Side-chain changes in a nanobody modelled against a Crossiella phosphopantetheine-binding protein

The starting design was a 121-residue nanobody (VHH), modelled with all three of its binding loops, CDR1 to CDR3, and part of its framework against a phosphopantetheine-binding protein from Crossiella. The target sequence may represent a single domain of that protein. All structures and all changes in binding were computed, and none was measured. Residues are numbered sequentially along each chain, not by an antibody scheme.

Target sequence: MKHSCDPASVRAAFAAALGRDDFLDEESFFRVGGHSLLAVRVMKSISAAVGARLPVKLLFDHPSVVELSQAIENQLSAAGARP

Starting design: QVQLQESGGGLVQPGGSLRLSCAASGRTDGIIAMSWFRQAPGKEREFVAVAIWSGGRTFYADSVQGRFTVSRDDAKNTVYLQMNSLKPEDTAVYYCAIIILRTEFGVDEYWGQGTQVTVSA

Structure prediction before any mutation:
Amino acid sequence: MKHSCDPASVRAAFAAALGRDDFLDEESFFRVGGHSLLAVRVMKSISAAVGARLPVKLLFDHPSVVELSQAIENQLSAAGARP
Amino acid sequence: QVQLQESGGGLVQPGGSLRLSCAASGRTDGIIAMSWFRQAPGKEREFVAVAIWSGGRTFYADSVQGRFTVSRDDAKNTVYLQMNSLKPEDTAVYYCAIIILRTEFGVDEYWGQGTQVTVSA
């Protein structure tokens, strides 16, 4: 099964949850207005967009668009990488 | 389930300091974050600070950045909020919240009952 995660999709999920889009991709979700409840919503949204269930913990461990998109891509690649 | 007990609130003069504690007990395996929120009279509850369990990262609302510090004691499942340089606008009931990972994809969220902080001359 092929999955991919576009950083733009992660950014869109952040923006939708925060109600704004004037943050840097390197900024922490939690510094730009995010909190625990929004984090759950973001991960549900991204999971739907990529067509795979993603661990909610990923956003807490990788709280910026840059960090999270890379972590998700690694997760999806590991799941589908082996013959 | 999980119980959260906040403590350390009180009356303090502007410029003063307080240290809040939040102790989690019960089925606390799987903690991923403990947070502080506050609610002033007539206002919506707002985020104050969070301690992320893995990696030890902490994050703060802009209004408290540089004045408040969150820390934790993993052995006691306790987080602390050190509040320095307190201002009248910090007056609020402060709530502790915990996010617990129950499955890889599901979390539970628990809240404490709150502790009053009043900053007044």
């Amino acid at each position: 099964m092929k999955h991919s995660c576009d950083p733009a999709s992660v950014r869109a999920a952040f923006a939708a949850a925060l109600g704004r889009d004037d943050f840097l991709d390197e900024e922490s979700f939690f510094r730009v207005g995010g909190h625990s409840l929004l984090a759950v919503r973001v991960m549900k949204s991204i999971s739907a967009a990529v067509g795979a269930r993603l661990p909610v913990k990923l956003l807490f461990d990788h709280p910026s668009v840059v960090e999270l998109s890379q972590a998700i891509e690694n997760q999806l690649s590991a799941a589908g990488a082996r013959p | 389930q999980v119980q959260l007990q906040e403590s350390g609130g009180g009356l303090v003069q502007p410029g003063g300091s307080l240290r809040l504690s939040c102790a989690a007990s019960g089925r606390t395996d799987g903690i991923i974050a403990m947070s502080w929120f506050r609610q002033a009279p007539g206002k919506e509850r707002e985020f104050v600070a969070v301690a992320i369990w893995s990696g030890g990262r902490t994050f703060y609302a802009d209004s408290v950045q540089g004045r408040f510090t969150v820390s934790r004691d993993d052995a006691k499942n306790t987080v602390y909020l050190q509040m320095n340089s307190l201002k009248p606008e910090d007056t609020a009931v402060y709530y502790c919240a915990i996010i617990i990972l129950r499955t890889e994809f599901g979390v539970d969220e628990y809240w404490g009952q709150g502790t009053q902080v009043t900053v007044s001359a």

In CDR1, Ile32 and Ala33 lay against target Phe60, Ile32 also reached target Lys57, and Ser35 hydrogen-bonded to target Ser36. CDR2 covered a surface that included target Phe30, Phe60 and Pro63, and made polar contacts with Lys57, Asp61 and Glu67. CDR3 ran along the target's Arg53 to Val56 stretch and met its Ser36 and Leu37, while framework residues Phe37 and Phe47 rested on target His35. Each mutant was made from the working design, meaning the best design up to that point, and compared with it.

The first mutant combined S54D in CDR2 with L101D in CDR3. Ser54 had hydrogen-bonded to target Lys57 and Asp61, and Leu101 had grazed Lys57. Predicted binding stayed about level, and neither change was kept. The mutant could not be placed reliably on the target, so no contacts explain the result, and the effects of the two aspartates could not be separated.

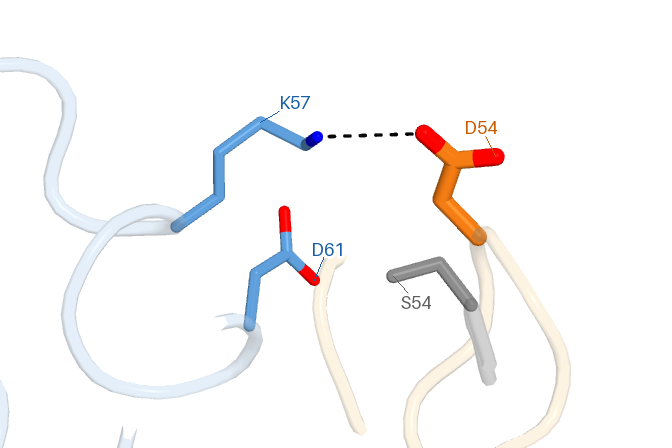
S54D near target Lys57 and Asp61, with the old side chain in gray, the new one in orange and target residues in blue. Each close-up shows one of several predicted models, with close polar atoms joined by dashes; some don't hold up in repeat predictions, and the text doesn't count them.

A33G removed the CDR1 methyl group that lay against target Phe60. The binder bearing it was predicted to perform like the working design, and alanine was retained. Gly33 had no consistent contact with the target, and binder Ile32 lost touch with Lys57. Both contacts apparently contributed little in this setting.

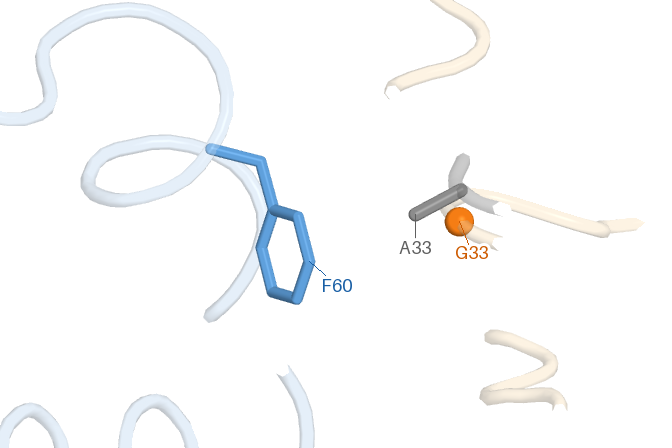
A33G beside target Phe60.

I52L changed a CDR2 residue that sat against the rings of target Phe30 and Phe60. This was predicted to make the binder hold the target more tightly, and the mutant became the working design. Leu52 met the same rings, although binder Ile32 again lost contact with Lys57. Leucine is as large and hydrophobic as isoleucine but branches one carbon farther from the backbone, so the gain probably came from a better fit to the aromatic surface.

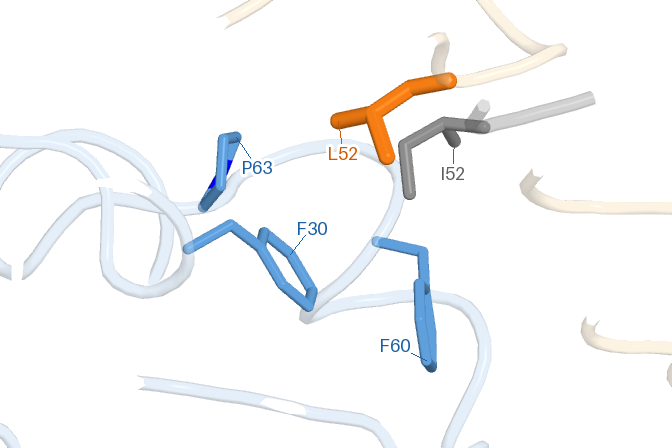
I52L with target Phe30, Phe60 and Pro63.

F105Q replaced a CDR3 ring that spread over the target loop formed by Arg53, Leu54 and Pro55. With glutamine in place, predicted affinity held about steady, and the change was not adopted. Gln105 gave up the packing and hydrogen-bonded to Arg53. The polar contact may have roughly compensated for the nonpolar ones.

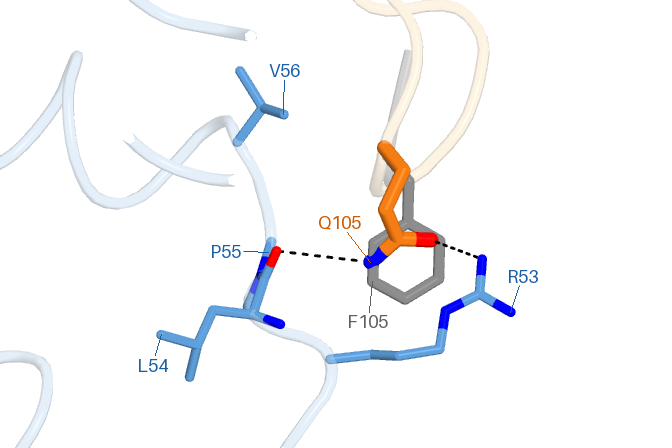
F105Q alongside target Arg53, Leu54, Pro55 and Val56.

R57N shortened a CDR2 side chain that rested on target Pro63 and formed a salt bridge with target Glu67. Predicted binding went down, and arginine stayed. No dependable pose was obtained for the mutant. Asparagine lacks both the charge and the reach of arginine, so loss of the salt bridge is a plausible cause.

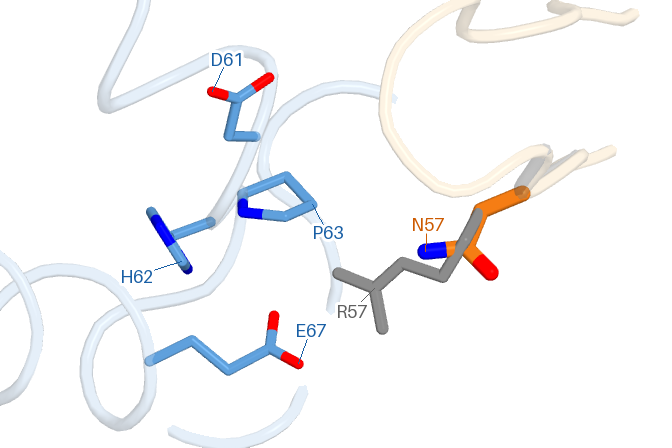
R57N, overlaid on the earlier design's pose, with target Asp61, His62, Pro63 and Glu67.

S54I replaced the CDR2 serine, which in this working design hydrogen-bonded to target Asp61. The mutant was predicted to bind far more weakly than the working design and was discarded. Its position on the target was uncertain. A bulky, branched hydrocarbon probably suited this spot poorly, because it could crowd the charged Lys57 and Asp61 side chains while offering them no polar partner.

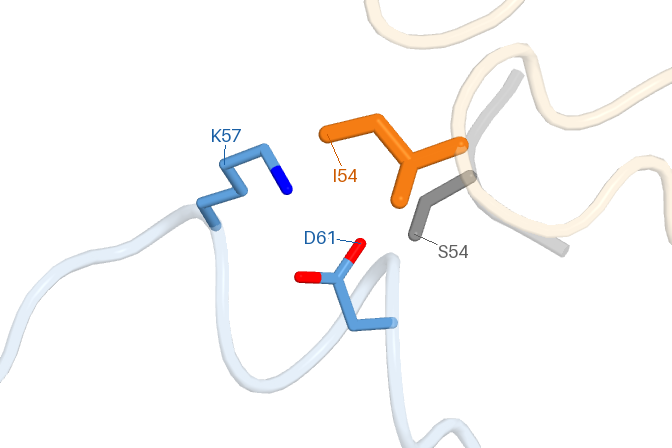
S54I, overlaid on the earlier design's pose, with target Lys57 and Asp61.

G55T and F59E were introduced together in CDR2. Gly55 had made no lasting contact, and Phe59 had lain against target Ser28 and Pro63. The pair was predicted to tighten binding, and both changes were carried forward. Thr55 now rested against target Asp61, and Glu59 hydrogen-bonded to Ser28. Elsewhere in the binder, Ser54 regained its hydrogen bond to Lys57 and Glu109 settled against Ser36, while Leu52 lost contact with Phe60. Threonine may have added useful surface, and glutamate may have suited the polar neighborhood of target Ser28 and Arg31, but neither was tested alone.

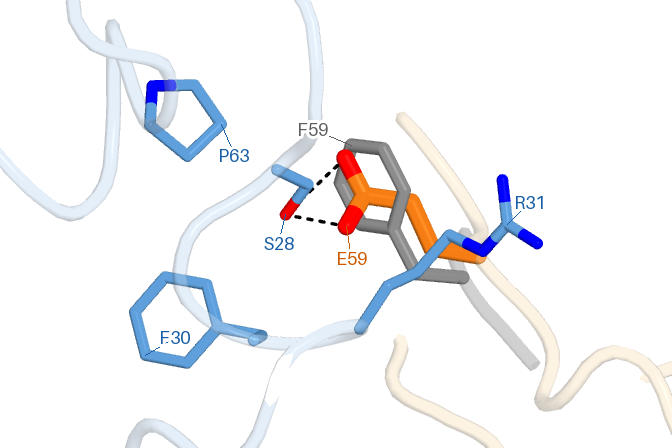
F59E among target Ser28, Phe30, Arg31 and Pro63.

G106D added a charged side chain at a CDR3 position that only brushed target Val56. Predicted affinity was essentially unchanged, and glycine was kept. Asp106 made glancing contact with target Val40 and Val56, and binder Leu101 lost a contact it had been making with Lys57. The position seemed too peripheral for the charge to matter much.

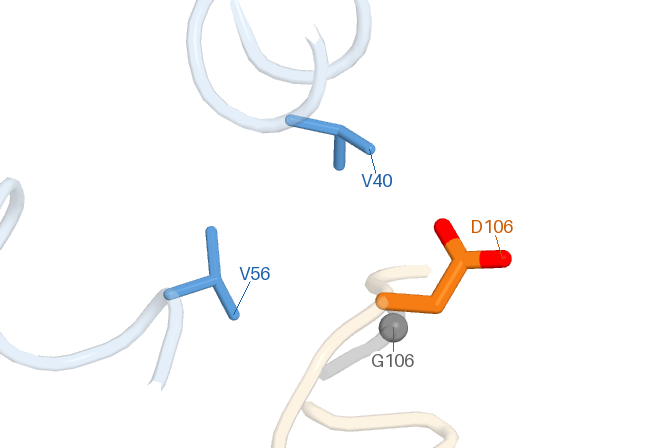
G106D near target Val40 and Val56.

E109L replaced a CDR3 glutamate that lay against target Ser36 and hydrogen-bonded to it. Modelled binding declined, so glutamate remained. Leu109 made contact with target Leu37 instead. The new hydrophobic pairing apparently did not make up for the lost interaction with the serine.

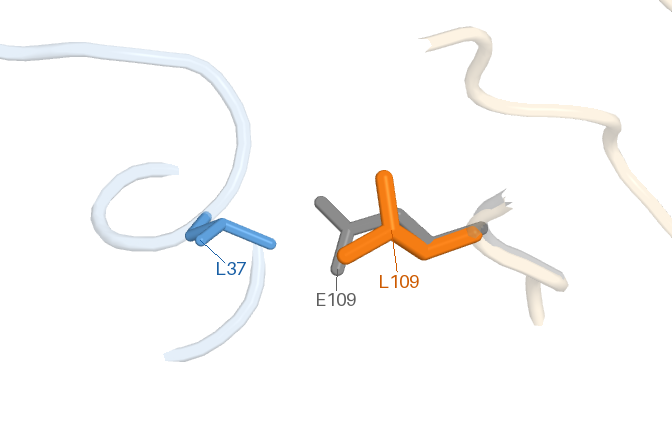
E109L near target Leu37, with the earlier binder overlaid on the new pose.

S54P was made at a point when binder Ser54 hydrogen-bonded to both target Lys57 and Asp61. The proline mutant was predicted to underperform the working design and was set aside. Pro54 barely reached either residue, and neighboring Thr55 lost its contact with Asp61. Proline removes the hydroxyl but also restricts the backbone, and the effect on Thr55 suggested that it had disturbed the CDR2 turn.

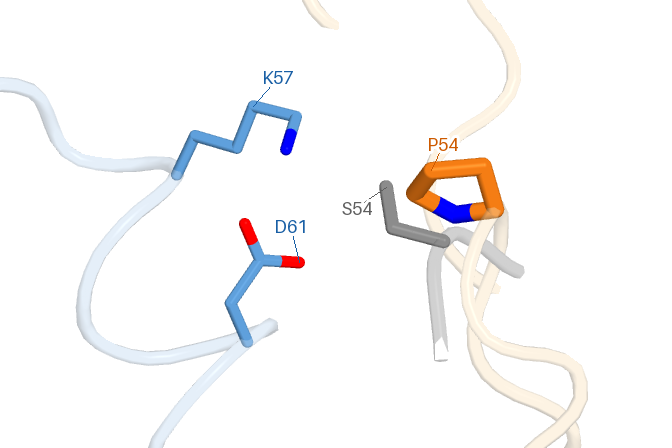
S54P beside target Lys57 and Asp61.

I32L altered a CDR1 residue whose contact in the working design was with target Phe60. The change was predicted to strengthen the binder's hold, and it entered the working design. Leu32 met both Phe60 and Lys57. In CDR3, Val107 gained contact with target Val56, while Leu101 lost contact with Lys57. Leucine's shape probably let it bridge the aromatic ring and the hydrocarbon stem of the lysine more effectively.

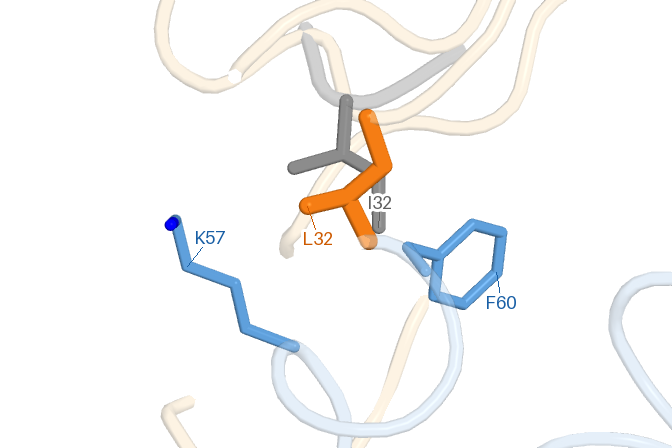
I32L with target Lys57 and Phe60.

The next mutant paired L32A with R57Y. Binder Leu32 had spanned target Lys57 and Phe60, and binder Arg57 had lain on Pro63 while pairing with Glu67. With both changes, predicted affinity fell sharply, and neither was kept. The mutant had no trustworthy pose. Alanine would cover less of the hydrophobic patch, and tyrosine cannot form a salt bridge. The latter agreed with the result for R57N, but the loss could not be apportioned between the two changes.

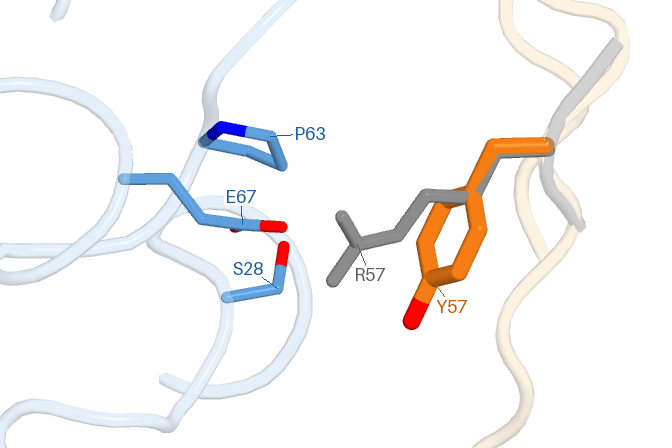
R57Y, overlaid on the earlier design's pose, with target Ser28, Pro63 and Glu67.

I99T changed a CDR3 residue that touched target Ser36 and Phe60. Predicted binding went up, and the mutant became the working design. Thr99 preserved both contacts and added a hydrogen bond to Ser36. Threonine branches at the same point as isoleucine but carries a hydroxyl, which probably suited a site bordered by a polar group on one side and an aromatic ring on the other.

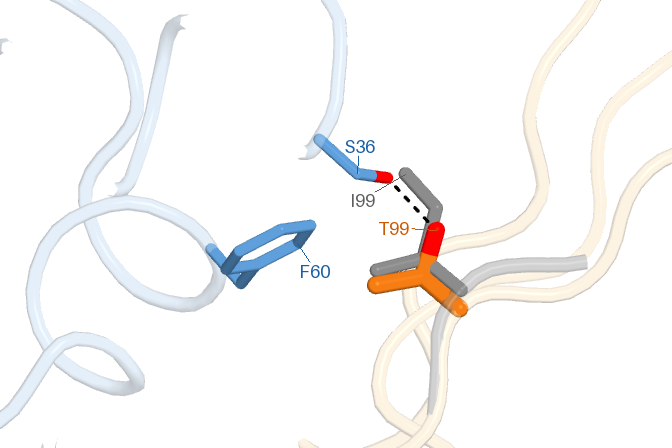
I99T with target Ser36 and Phe60.

S54G removed the serine side chain, which now hydrogen-bonded to target Lys57. This binder was predicted to perform about as well as the working design, and serine was retained. Gly54 only skimmed Lys57 and Asp61. The hydrogen bond therefore appeared dispensable, which suggested that the earlier losses with isoleucine and proline owed more to bulk or backbone restriction than to the missing hydroxyl.

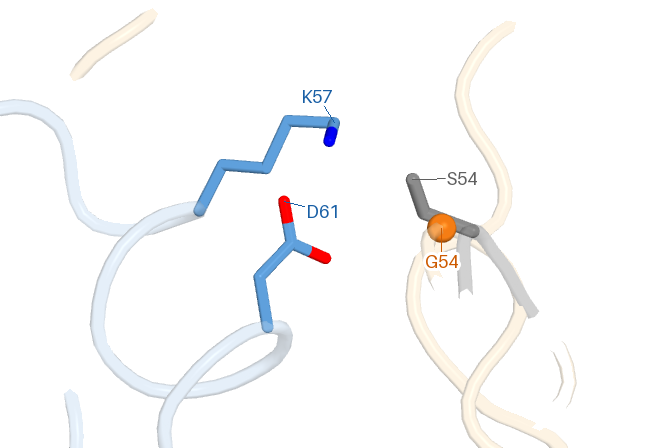
S54G beside target Lys57 and Asp61.

G106D was then tested in the updated working design, where Gly106 lightly touched target Val40 and Val56. The binder was predicted to hold the target much as before, and the change was not adopted. Asp106 made the same marginal contacts, again consistent with a tolerant position at the rim of the interface.

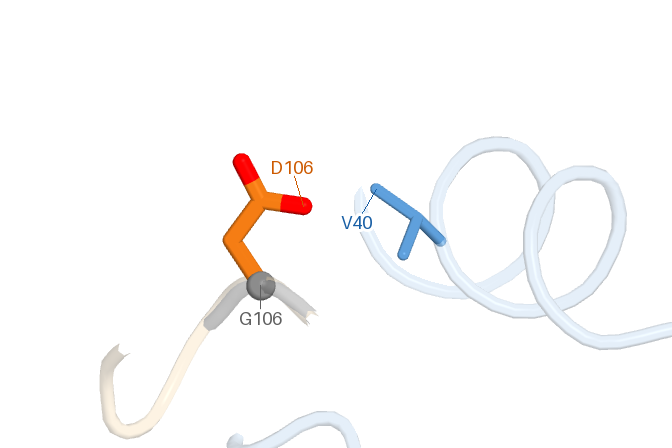
G106D near target Val40.

L52T placed a smaller, polar residue where binder Leu52 lay against target Phe30. Predicted affinity fell, and leucine was kept. Thr52 no longer engaged Phe30 and only grazed Phe60, and binder Glu59 lost a contact it had made with target Arg31. Together with I52L, this suggested that the position needed a hydrophobic side chain whose bulk extends well out from the backbone.

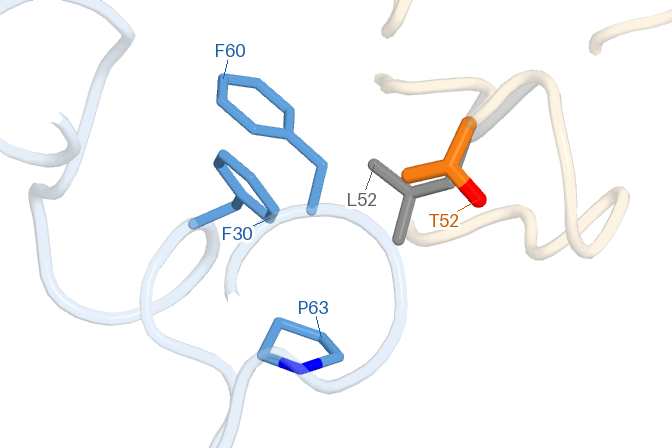
L52T with target Phe30, Phe60 and Pro63.

The best design overall carried I32L, I52L, G55T, F59E and I99T. It was predicted to bind far better than the starting design, and its interface was modelled with confidence.

Final design: QVQLQESGGGLVQPGGSLRLSCAASGRTDGILAMSWFRQAPGKEREFVAVALWSTGRTEYADSVQGRFTVSRDDAKNTVYLQMNSLKPEDTAVYYCAITILRTEFGVDEYWGQGTQVTVSA

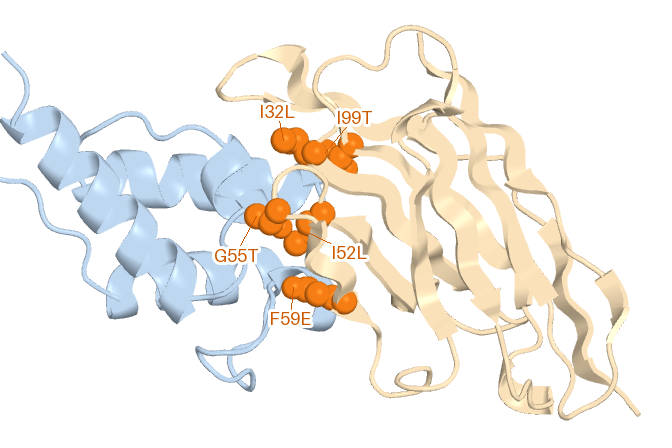
The final complex, with the target in pale blue, the binder in pale orange and the side chains that differ from the start as orange spheres.

Taken together, the predictions favored hydrophobic cover for the target's helical aromatic residues and polar partners around them. Leucine was preferred to isoleucine at binder position 32, against target Phe60 and Lys57, and at position 52, against Phe30. Target Ser36 was best served by hydrogen bonds from binder Thr99 and Glu109, and target Glu67 by the long, positively charged Arg57. Binder Thr55 and Glu59, facing target Asp61 and Ser28 respectively, were favored as a pair.

Other contacts in the final model were not tested by substitution. Target Arg31 met the binder's framework through Phe47, the backbone of Tyr60 and a salt bridge with Asp62. Binder Glu104 lay on target Pro55 and formed a backbone-to-backbone hydrogen bond with Val56, and binder Val107 covered target Ser36, Val40 and Val56.

The predictions tolerated glycine at binder positions 33 and 54, glutamine at 105 and aspartate at 106, with no clear gain from any. They argued against isoleucine or proline at 54, where a small residue such as serine was the safer choice, and against shrinking Leu52 to threonine, replacing Glu109 with leucine or giving up the arginine at 57.